A lysine on one loop of the target reaches toward aspartates on the antibody's light chain, in a site rich in basic residues, tyrosines and prolines. The target is a HicA family toxin of a type II toxin-antitoxin system from Lacticaseibacillus, and the binder is an antibody Fv.

Target sequence: MSQIDKLEVKIRRNPRQVTFREMRRLLENYGFKVVNDTGGSHYIVYNPSLDYPMKPLPDHGKNLKSYLVRYFLNAIDDLKN

Starting design: VH: EVQLVESGGGLIQPGGSLRLSCAASGLTISDSYISWVRQAPGKGLEWVSVIDDDGDIYYADSVKGRFTISRDNSKNTLYLQMNSLRAEDTAVYYCARLFERPFSWGQGTLVTVSS VL: DIQMTQSPSSLSASVGDRVTITCQASQDIIFTLNWYQQKPGKAPKLLIYDSRRLETGVPSRFSGSGSGTDFTFTISSLQPEDIATYYCQQDFEDPYTFGQGTRLEIK

Here is the predicted structure of the unmutated complex.
């Protein structure tokens, strides 16, 4: 089991304890782009394979809201089919 | 199936207090973002308050200092304690799961603040 | 706080018409804009989230578009059951504000 696979298992088991960096790393593994075009704390998230927008990923120095973690996990699941 | 059921509404005089309850089934309150949203008669929707996973609490400016959101995880119930009520607080109060599936709204409970 | 301004406040249209409602945010909210339908005496129902994504079970005649500050909600062919008030809502940051609503009636 790869280190990125272990990270995914960790995130899915506890979506309340997920940092910006962890979520970004998992998203990038699935082909999402996470970019700071605004210069602020909200990163734009998109995947060239998807024809719809993603919620922004905030970098506020706090753990991510668990509903947002689950939102991105669901987007990853949609890619897997 | 997710169900949210509000209760505790009624008629109260200005300056009075009332506590609303939102009983949940099919989800765990402590793992969910459930908001209070209100709607004055004939008016639009107004987001009121939420308590997040970490217990951080957010209020609309119109209710800050007067309303207190809380939860009882053992009863799987969200509360809104409303103090110093004013006529403009008259509304149907909903609890709602707004940010993730399954999206859900309760039926609402009417609070009327009148002399 | 982010203010959400809908236009128009009300409109009447005939069955089969194309209906368009707009929503403007007071600051850049990227794509974090949702659309709700509320029928009289009922709780609101989510139709569209993240600007243009249809919620499960929502008919394809409903659509949304826009990003940044300007958003559009469209009913491609109005049906009698679409009589309702429609609200936009931002979920970019708390407080998660709603637009003032657009009341839709059938001529």
């Amino acid at each position: 089991m790869s280190q990125i696979d272990k990270l995914e298992v960790k995130i899915r088991r506890n979506p309340r304890q997920v940092t910006f960096r962890e979520m970004r790393r998992l998203l990038e593994n699935y082909g999402f782009k996470v970019v700071n075009d605004t210069g602020g704390s909200h990163y734009i998230v998109y995947n060239p394979s998807l024809d719809y927008p993603m919620k922004p990923l905030p970098d506020h120095g706090k753990n991510l809201k668990s509903y947002l973690v689950r939102y991105f996990l669901n987007a990853i699941d949609d890619l897997k089919n | 199936e997710v169900q949210l059921v509000e209760s505790g509404g009624g008629l109260i005089q200005p300056g009075g207090s009332l506590r609303l309850s939102c009983a949940a089934s099919g989800l765990t309150i402590s793992d969910s973002y459930i908001s209070w949203v209100r709607q004055a008669p004939g008016k639009g929707l107004e987001w009121v308050s939420v308590i997040d996973d970490d217990g951080d609490i957010y209020y609309a400016d119109s209710v800050k200092g007067r309303f207190t959101i809380s939860r009882d995880n053992s009863k799987n119930t969200l509360y809104l304690q409303m103090n110093s009520l004013r006529a403009e607080d008259t509304a149907v109060y909903y609890c709602a799961r707004l940010f993730e599936r399954p999206f859900s709204w309760g039926q609402g409970t009417l609070v009327t603040v009148s002399s | 706080d982010i203010q959400m301004t809908q236009s128009p406040s009300s409109l009447s249209a005939s069955v089969g018409d194309r209906v368009t409602i707009t929503c403007q945010a007071s600051q850049d909210i990227i794509f974090t804009l949702n659309w709700y339908q509320q029928k009289p005496g009922k709780a609101p129902k989510l139709l569209i989230y993240d600007s243009r994504r249809l919620e499960t079970g929502v008919p394809s005649r409903f659509s949304g578009s826009g990003s940044g500050t300007d958003f559009t909600f469209t009913i491609s062919s109005l049906q009698p059951e679409d009589i309702a008030t429609y609200y936009c809502q931002q979920d970019f940051e708390d407080p998660y504000t709603f637009g003032q609503g657009t009341r839709l009636e059938i001529k």

Binder residues carry HC for the heavy chain or LC for the light chain; residues without either belong to the target. Numbering runs sequentially along each chain, not by an antibody scheme. All structures and changes in binding are computed predictions, unconfirmed by experiment. Each design is made from the best one so far, called the baseline, and compared with it.

Would you expect HC p.Phe99Leu to help this binder engage the target?

Result: Yes, it is predicted to help. This CDR-H3 position rests against Tyr67 on a target helix, with either side chain. Elsewhere, LC Ile30 now meets Ile44 and LC Thr32 meets Lys55. The smaller hydrophobic residue may let the light chain settle closer. HC Leu99 joins the baseline.

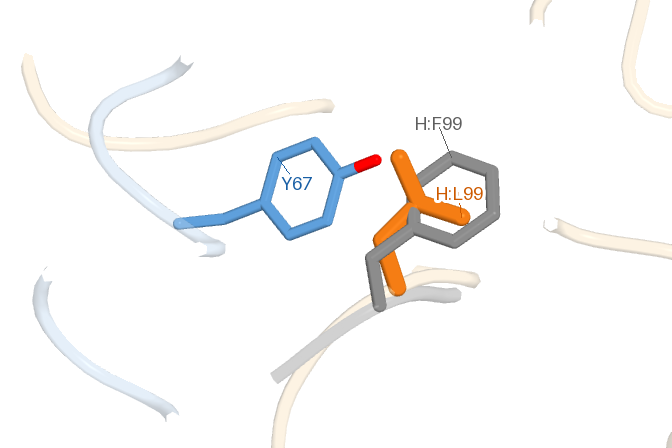
HC p.Phe99Leu beside Tyr67, with the old side chain in gray, the new one in orange and the target residue in blue. Dashes in these pictures mark polar contacts in a single prediction; the description keeps to bonds found in a majority of the models.

In terms of binding, is HC p.Asp53Glu an improvement or a regression over the baseline?

Result: Neither; it is predicted to perform on par and is not kept. In CDR-H2, the aspartate forms a salt bridge with Arg16 and a hydrogen bond with Ser66. Glutamate trades that bridge for a backbone hydrogen bond and engages Ser66 more fully. HC Asp54 gains a bridge to Lys65, while HC Asp31 loses its backbone bond to Arg70. Gains and losses seem to cancel.

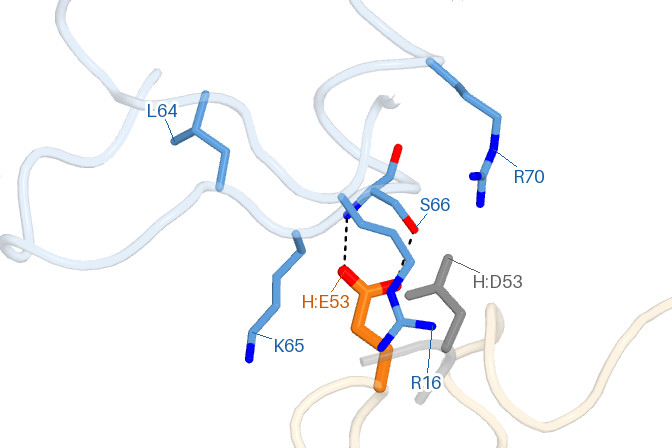
HC p.Asp53Glu with target Arg16, Lys65, Ser66 and Arg70.

Suppose LC p.Phe31Leu is introduced. What happens to binding?

Result: It is predicted to weaken. The CDR-L1 phenylalanine lies against Pro53. Leucine touches both Pro53 and Met54, but neighboring LC Thr32 loses Lys55. Aromatic faces pair well with proline rings, which may be why phenylalanine suits this spot.

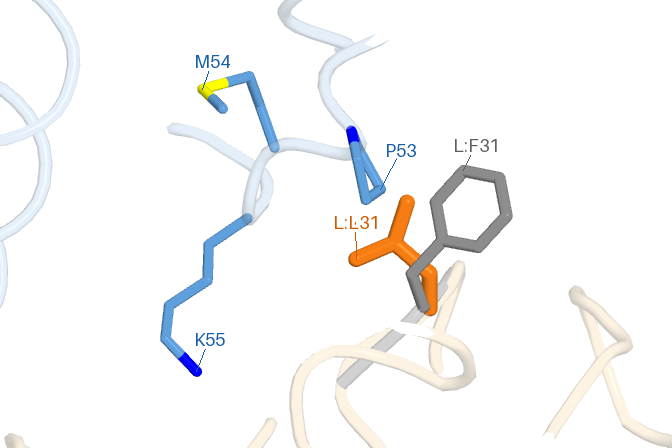
LC p.Phe31Leu with target Pro53, Met54 and Lys55.

Would you expect HC p.Ser30Asp to help engagement?

Result: No, predicted engagement seems unaffected, and the serine stays. This CDR-H1 position keeps its backbone hydrogen bond to Arg16 and adds a salt bridge. Arg16 already pairs with HC Asp31 and HC Asp53, so another acid may have little to offer.

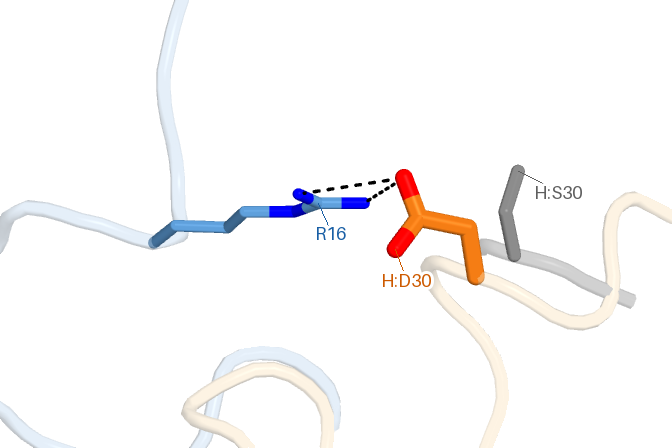
HC p.Ser30Asp beside target Arg16.

Is LC p.Phe31Leu + LC p.Thr32Ala + LC p.Asp91Asn an improvement or a regression?

Result: A large regression in predicted binding. In the baseline, LC Phe31 covers Pro53, LC Thr32 touches Lys55 and Pro56, and LC Asp91 in CDR-L3 pairs with Lys55. The variant cannot be placed reliably on the target, so its contacts are unknown. The mutations all face one target loop and may loosen it together.

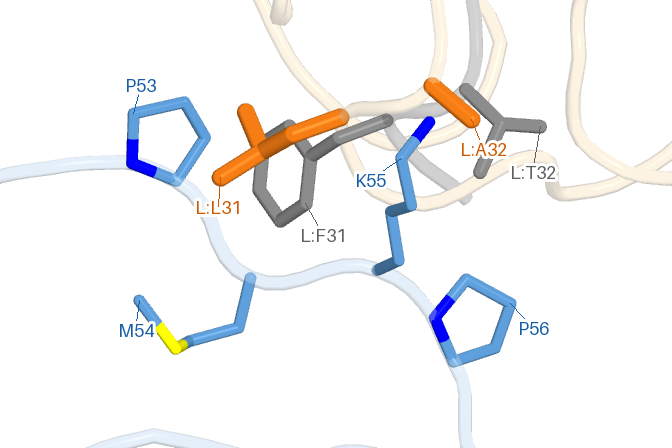
LC p.Phe31Leu + LC p.Thr32Ala with target Pro53, Met54, Lys55 and Pro56.

Suppose the binder receives HC p.Asp53Glu + LC p.Arg52His + LC p.Phe92Met. How does binding respond?

Result: It is expected to weaken greatly. HC Glu53 meets Arg16 and Ser66 as it does alone. In CDR-L2, LC His52 keeps the arginine's contact with Pro53 and adds Tyr52. In CDR-L3, LC Met92 keeps His42 but loses the phenylalanine's contact with Pro56. Since the HC mutation alone is neutral, suspicion falls on the LC pair, though neither is isolated.

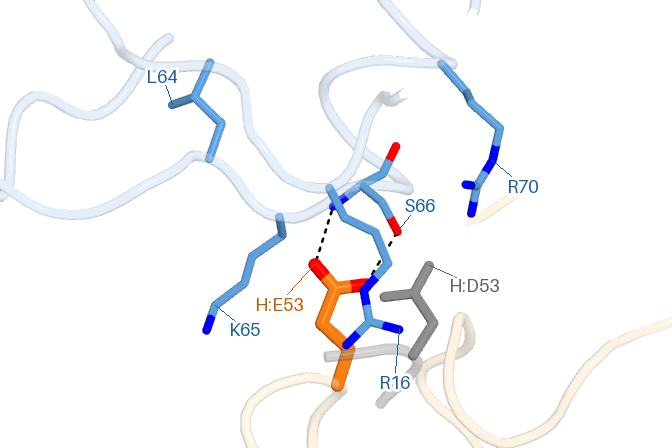
HC p.Asp53Glu among target Arg16, Lys65, Ser66 and Arg70.

Would you expect LC p.Asp50Met to help the binder engage?

Result: No, it is predicted to hinder engagement. This CDR-L2 aspartate forms a salt bridge with Lys55 and a hydrogen bond with Tyr71, whereas methionine only leans on Lys55. The heavy chain gains polar contacts with Lys65 and Ser66, but HC Tyr33, LC Ile30 and LC Thr32 all lose some packing. Nonpolar contact seems a poor substitute for the charge pair.

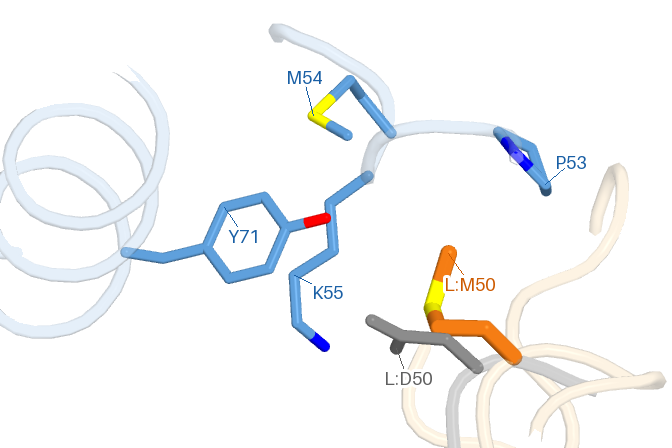
LC p.Asp50Met with target Pro53, Lys55 and Tyr71.

For binding, is HC p.Leu99Asp a step forward or back from the baseline?

Result: A long step back, by prediction. Leucine sits against Tyr67, while the aspartate design has no dependable bound structure. Both phenylalanine and leucine offer that ring a nonpolar surface, so the likely problem is the cost of burying a charge there.

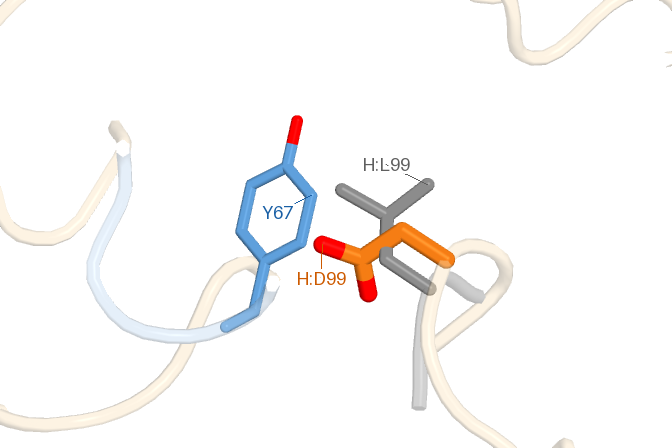
HC p.Leu99Asp beside target Tyr67.

Suppose LC p.Arg53Val is introduced. What becomes of binding?

Result: It is predicted to fall sharply. The long CDR-L2 arginine lies along Tyr52 and Pro53, whereas valine makes no lasting contact. LC Asp50 also loses its hydrogen bond to Tyr71, LC Ile30 loses Ile44, and LC Thr32 loses Lys55. Arginine forms no salt bridge here, so its value probably lies in reach and packing.

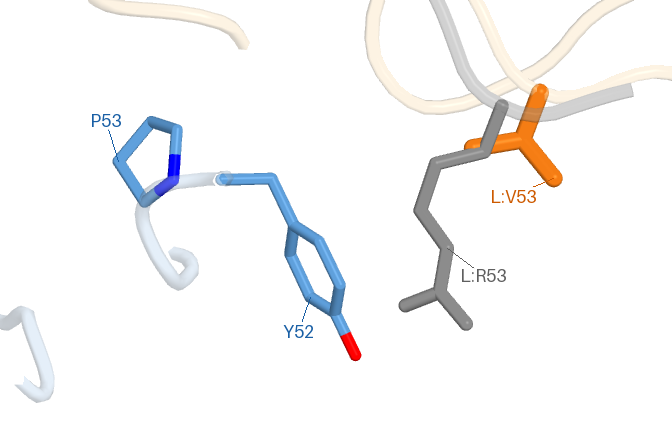
LC p.Arg53Val with target Tyr52 and Pro53.

Would you expect HC p.Asp31Glu + LC p.Asp91Thr + LC p.Phe92Glu to aid engagement?

Result: No, it is expected to hinder it severely. In CDR-H1, HC Glu31 only grazes Arg16 and Arg70, where aspartate makes a salt bridge and a backbone hydrogen bond, respectively. LC Thr91 gives up Lys55, and LC Glu92 gives up His42 and Pro56. HC Leu99 also leaves Tyr67, and HC Arg97 nears the like-charged Arg70. The losses are too widespread to assign to one mutation.

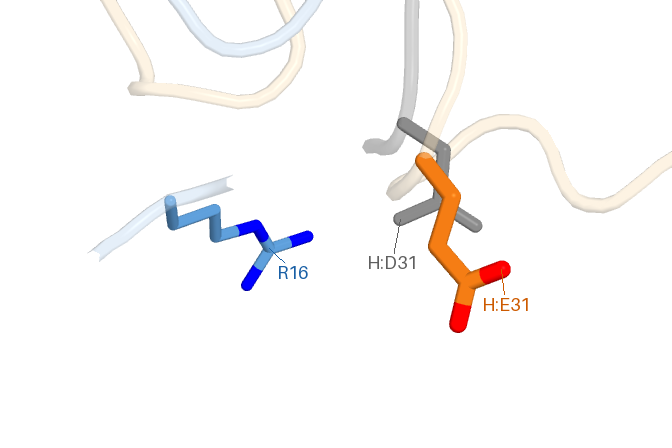
HC p.Asp31Glu beside target Arg16.

Is HC p.Leu99His + LC p.Thr32Ser + LC p.Arg53Tyr an improvement or a regression?

Result: A large predicted regression. HC His99 still meets Tyr67, and LC Tyr53 keeps Pro53 while exchanging Tyr52 for a hydrogen bond to Asp51. LC Ser32 loses Lys55 and scarcely reaches Pro56. Pro53 gains LC Tyr49 but loses LC Phe31 and LC Arg52. Disturbed packing along this loop is a plausible cause, with each mutation's share unknown.

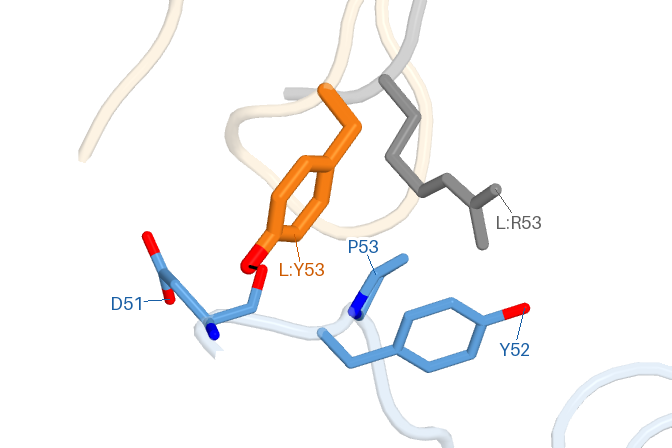
LC p.Arg53Tyr with target Asp51, Tyr52 and Pro53.

Suppose the binder carries LC p.Asp50Asn. What happens to binding?

Result: It is predicted to weaken greatly. Asparagine keeps the hydrogen bond to Tyr71 and adds one to the Pro53 backbone, but forfeits the Lys55 salt bridge. Heavy-chain contacts shift as they do with methionine. Both neutral replacements fare worse, suggesting that the charge matters, though the contacts do not explain why asparagine costs more.

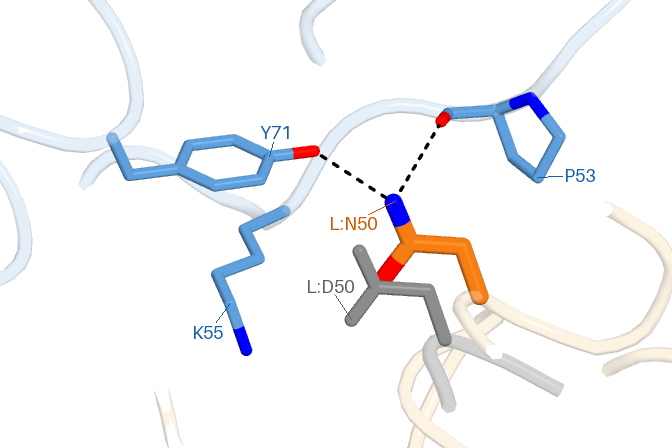
LC p.Asp50Asn with target Pro53, Lys55 and Tyr71.

Would you expect HC p.Asp53Glu + LC p.Ser51Thr + LC p.Glu93Phe to help engagement?

Result: Yes, it is predicted to help. HC Glu53 again trades its Arg16 salt bridge for a backbone hydrogen bond and fuller contact with Ser66. HC Asp54 pairs with Lys65, and LC Asp50 now also presses against Tyr71. LC positions 51 (CDR-L2) and 93 (CDR-L3) make no stable target contact before or after. Because HC Glu53 alone is neutral, they may contribute indirectly, but the contacts do not show how. All three mutations join the baseline.

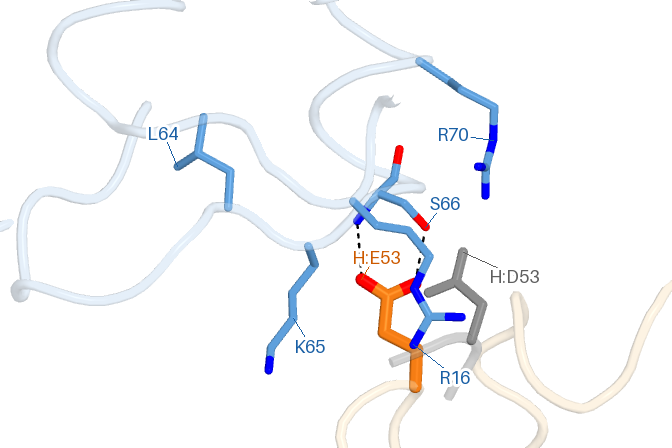
HC p.Asp53Glu near target Arg16, Lys65, Ser66 and Arg70.

Is HC p.Asp31Glu + LC p.Ile30Thr + LC p.Asp91Asn a gain or a loss against this baseline?

Result: A large loss in predicted binding. In the baseline, HC Asp31 pairs with Arg16, LC Ile30 in CDR-L1 nestles against Ile44 and Pro56, and LC Asp91 pairs with Lys55. The variant's placement is too uncertain to read new contacts. Disruption at any of these sites could contribute.

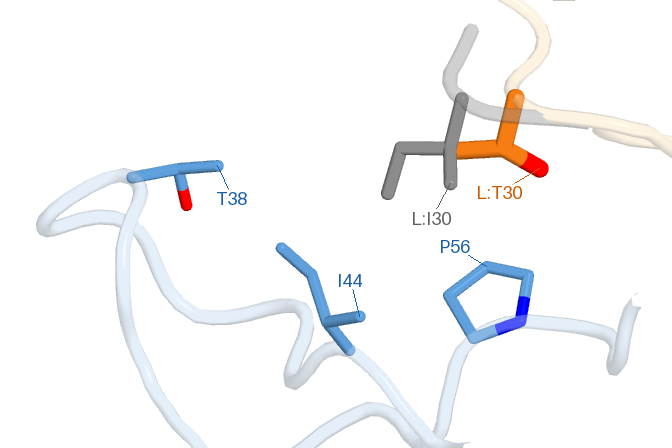
LC p.Ile30Thr with target Thr38, Ile44 and Pro56.

Suppose HC p.Leu99Phe + HC p.Glu100Pro + LC p.Asp50Pro is introduced. How does binding change?

Result: It is expected to drop steeply. No trustworthy bound arrangement emerges. The design undoes the leucine at Tyr67, removes the CDR-H3 glutamate that touches Tyr67 and pairs with Arg70, and removes the aspartate serving Lys55 and Tyr71. Prolines may also distort the binder's loops, and these effects cannot be separated.

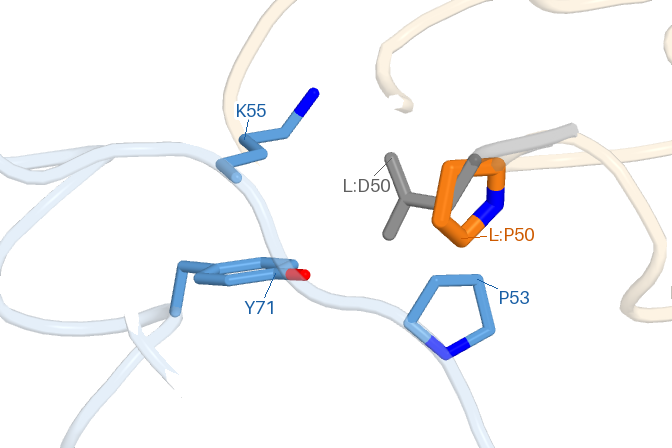
LC p.Asp50Pro, overlaid on the baseline's pose, with target Pro53, Lys55 and Tyr71.

Would you expect HC p.Asp56Gly + LC p.Thr32Leu + LC p.Asp50Glu to help the binder engage?

Result: No, it is predicted to hinder engagement. Glycine removes the CDR-H2 salt bridge to Lys62, and LC Leu32 merely brushes Lys55 and Pro56, where threonine packs. LC Glu50 holds Tyr71 but loses the Lys55 bridge despite keeping its charge. New contacts, including a hydrogen bond from LC Arg53 to Tyr52, apparently do not compensate. Side-chain length may matter around Lys55, although no mutation is isolated.

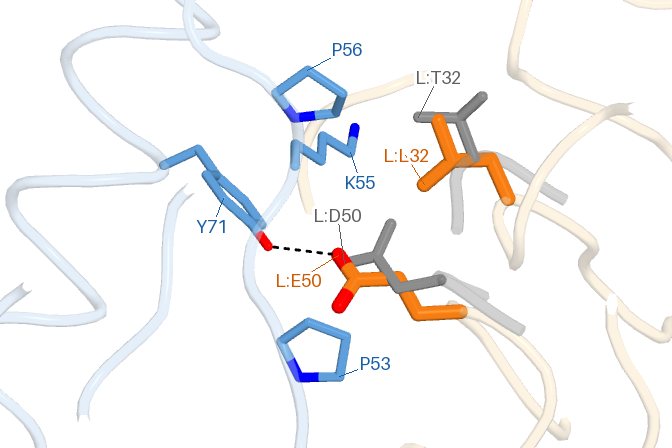
LC p.Asp50Glu + LC p.Thr32Leu with target Pro53, Lys55, Pro56 and Tyr71.

In terms of binding, is LC p.Asp91Asn an improvement or a regression?

Result: A large predicted regression. Asparagine is close to aspartate in shape but uncharged, and the Lys55 salt bridge vanishes with no stable contact in its place. LC Asp50 loses its packing against Tyr71, and HC Arg97 approaches the like-charged Arg70. The charge appears essential, and its loss could be enough to explain the earlier combinations that alter this position.

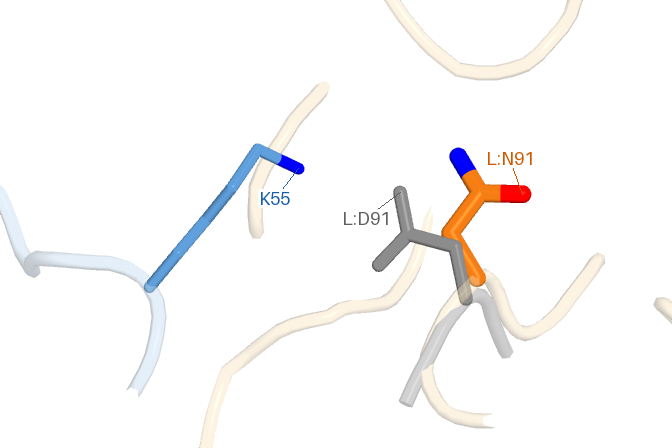
LC p.Asp91Asn beside target Lys55.

The best design overall carries HC p.Asp53Glu + HC p.Phe99Leu + LC p.Ser51Thr + LC p.Glu93Phe. It is predicted to bind far better than the starting design, and its interface is modelled with confidence.

Final design: VH: EVQLVESGGGLIQPGGSLRLSCAASGLTISDSYISWVRQAPGKGLEWVSVIDEDGDIYYADSVKGRFTISRDNSKNTLYLQMNSLRAEDTAVYYCARLLERPFSWGQGTLVTVSS VL: DIQMTQSPSSLSASVGDRVTITCQASQDIIFTLNWYQQKPGKAPKLLIYDTRRLETGVPSRFSGSGSGTDFTFTISSLQPEDIATYYCQQDFFDPYTFGQGTRLEIK

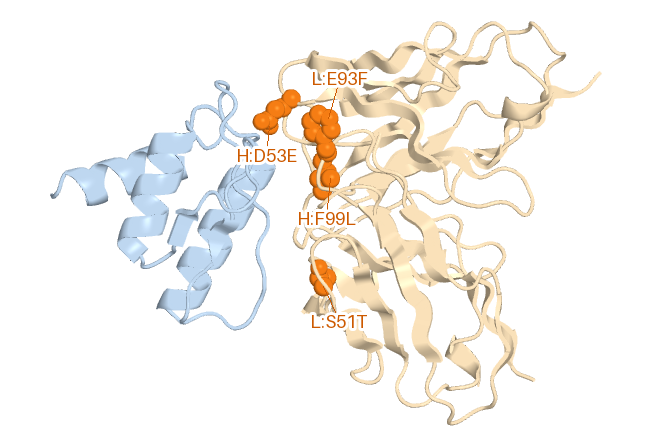
The whole final complex, with the target in pale blue, the binder in pale orange and side chains that differ from the start as orange spheres.

The predictions favor, above all, aspartates at LC 50 and LC 91 to pair with Lys55. Around them, they favor close packing along the loop from Tyr52 to Pro56, with an aromatic ring at LC 31 and the long arginine at LC 53. LC Ile30, LC Thr32 and LC Phe92 complete that surface, although their support comes only from combined mutations. Against Tyr67, HC 99 does best with leucine, a medium-sized hydrophobic residue.

The heavy chain meets the remaining basic residues with acids: HC Asp31 at Arg16, HC Asp52 and HC Asp54 at Lys65, HC Asp56 at Lys62 and HC Glu100 at Arg70. Their individual worth is untested, and an extra acid at HC 30 brings no predicted gain. HC Glu53 is favored only in company with LC Thr51 and LC Phe93. The predictions argue against neutralizing the partners of Lys55, even with asparagine, against trimming the side chains that cover Tyr52 and Pro53, and against putting an acid at HC 99.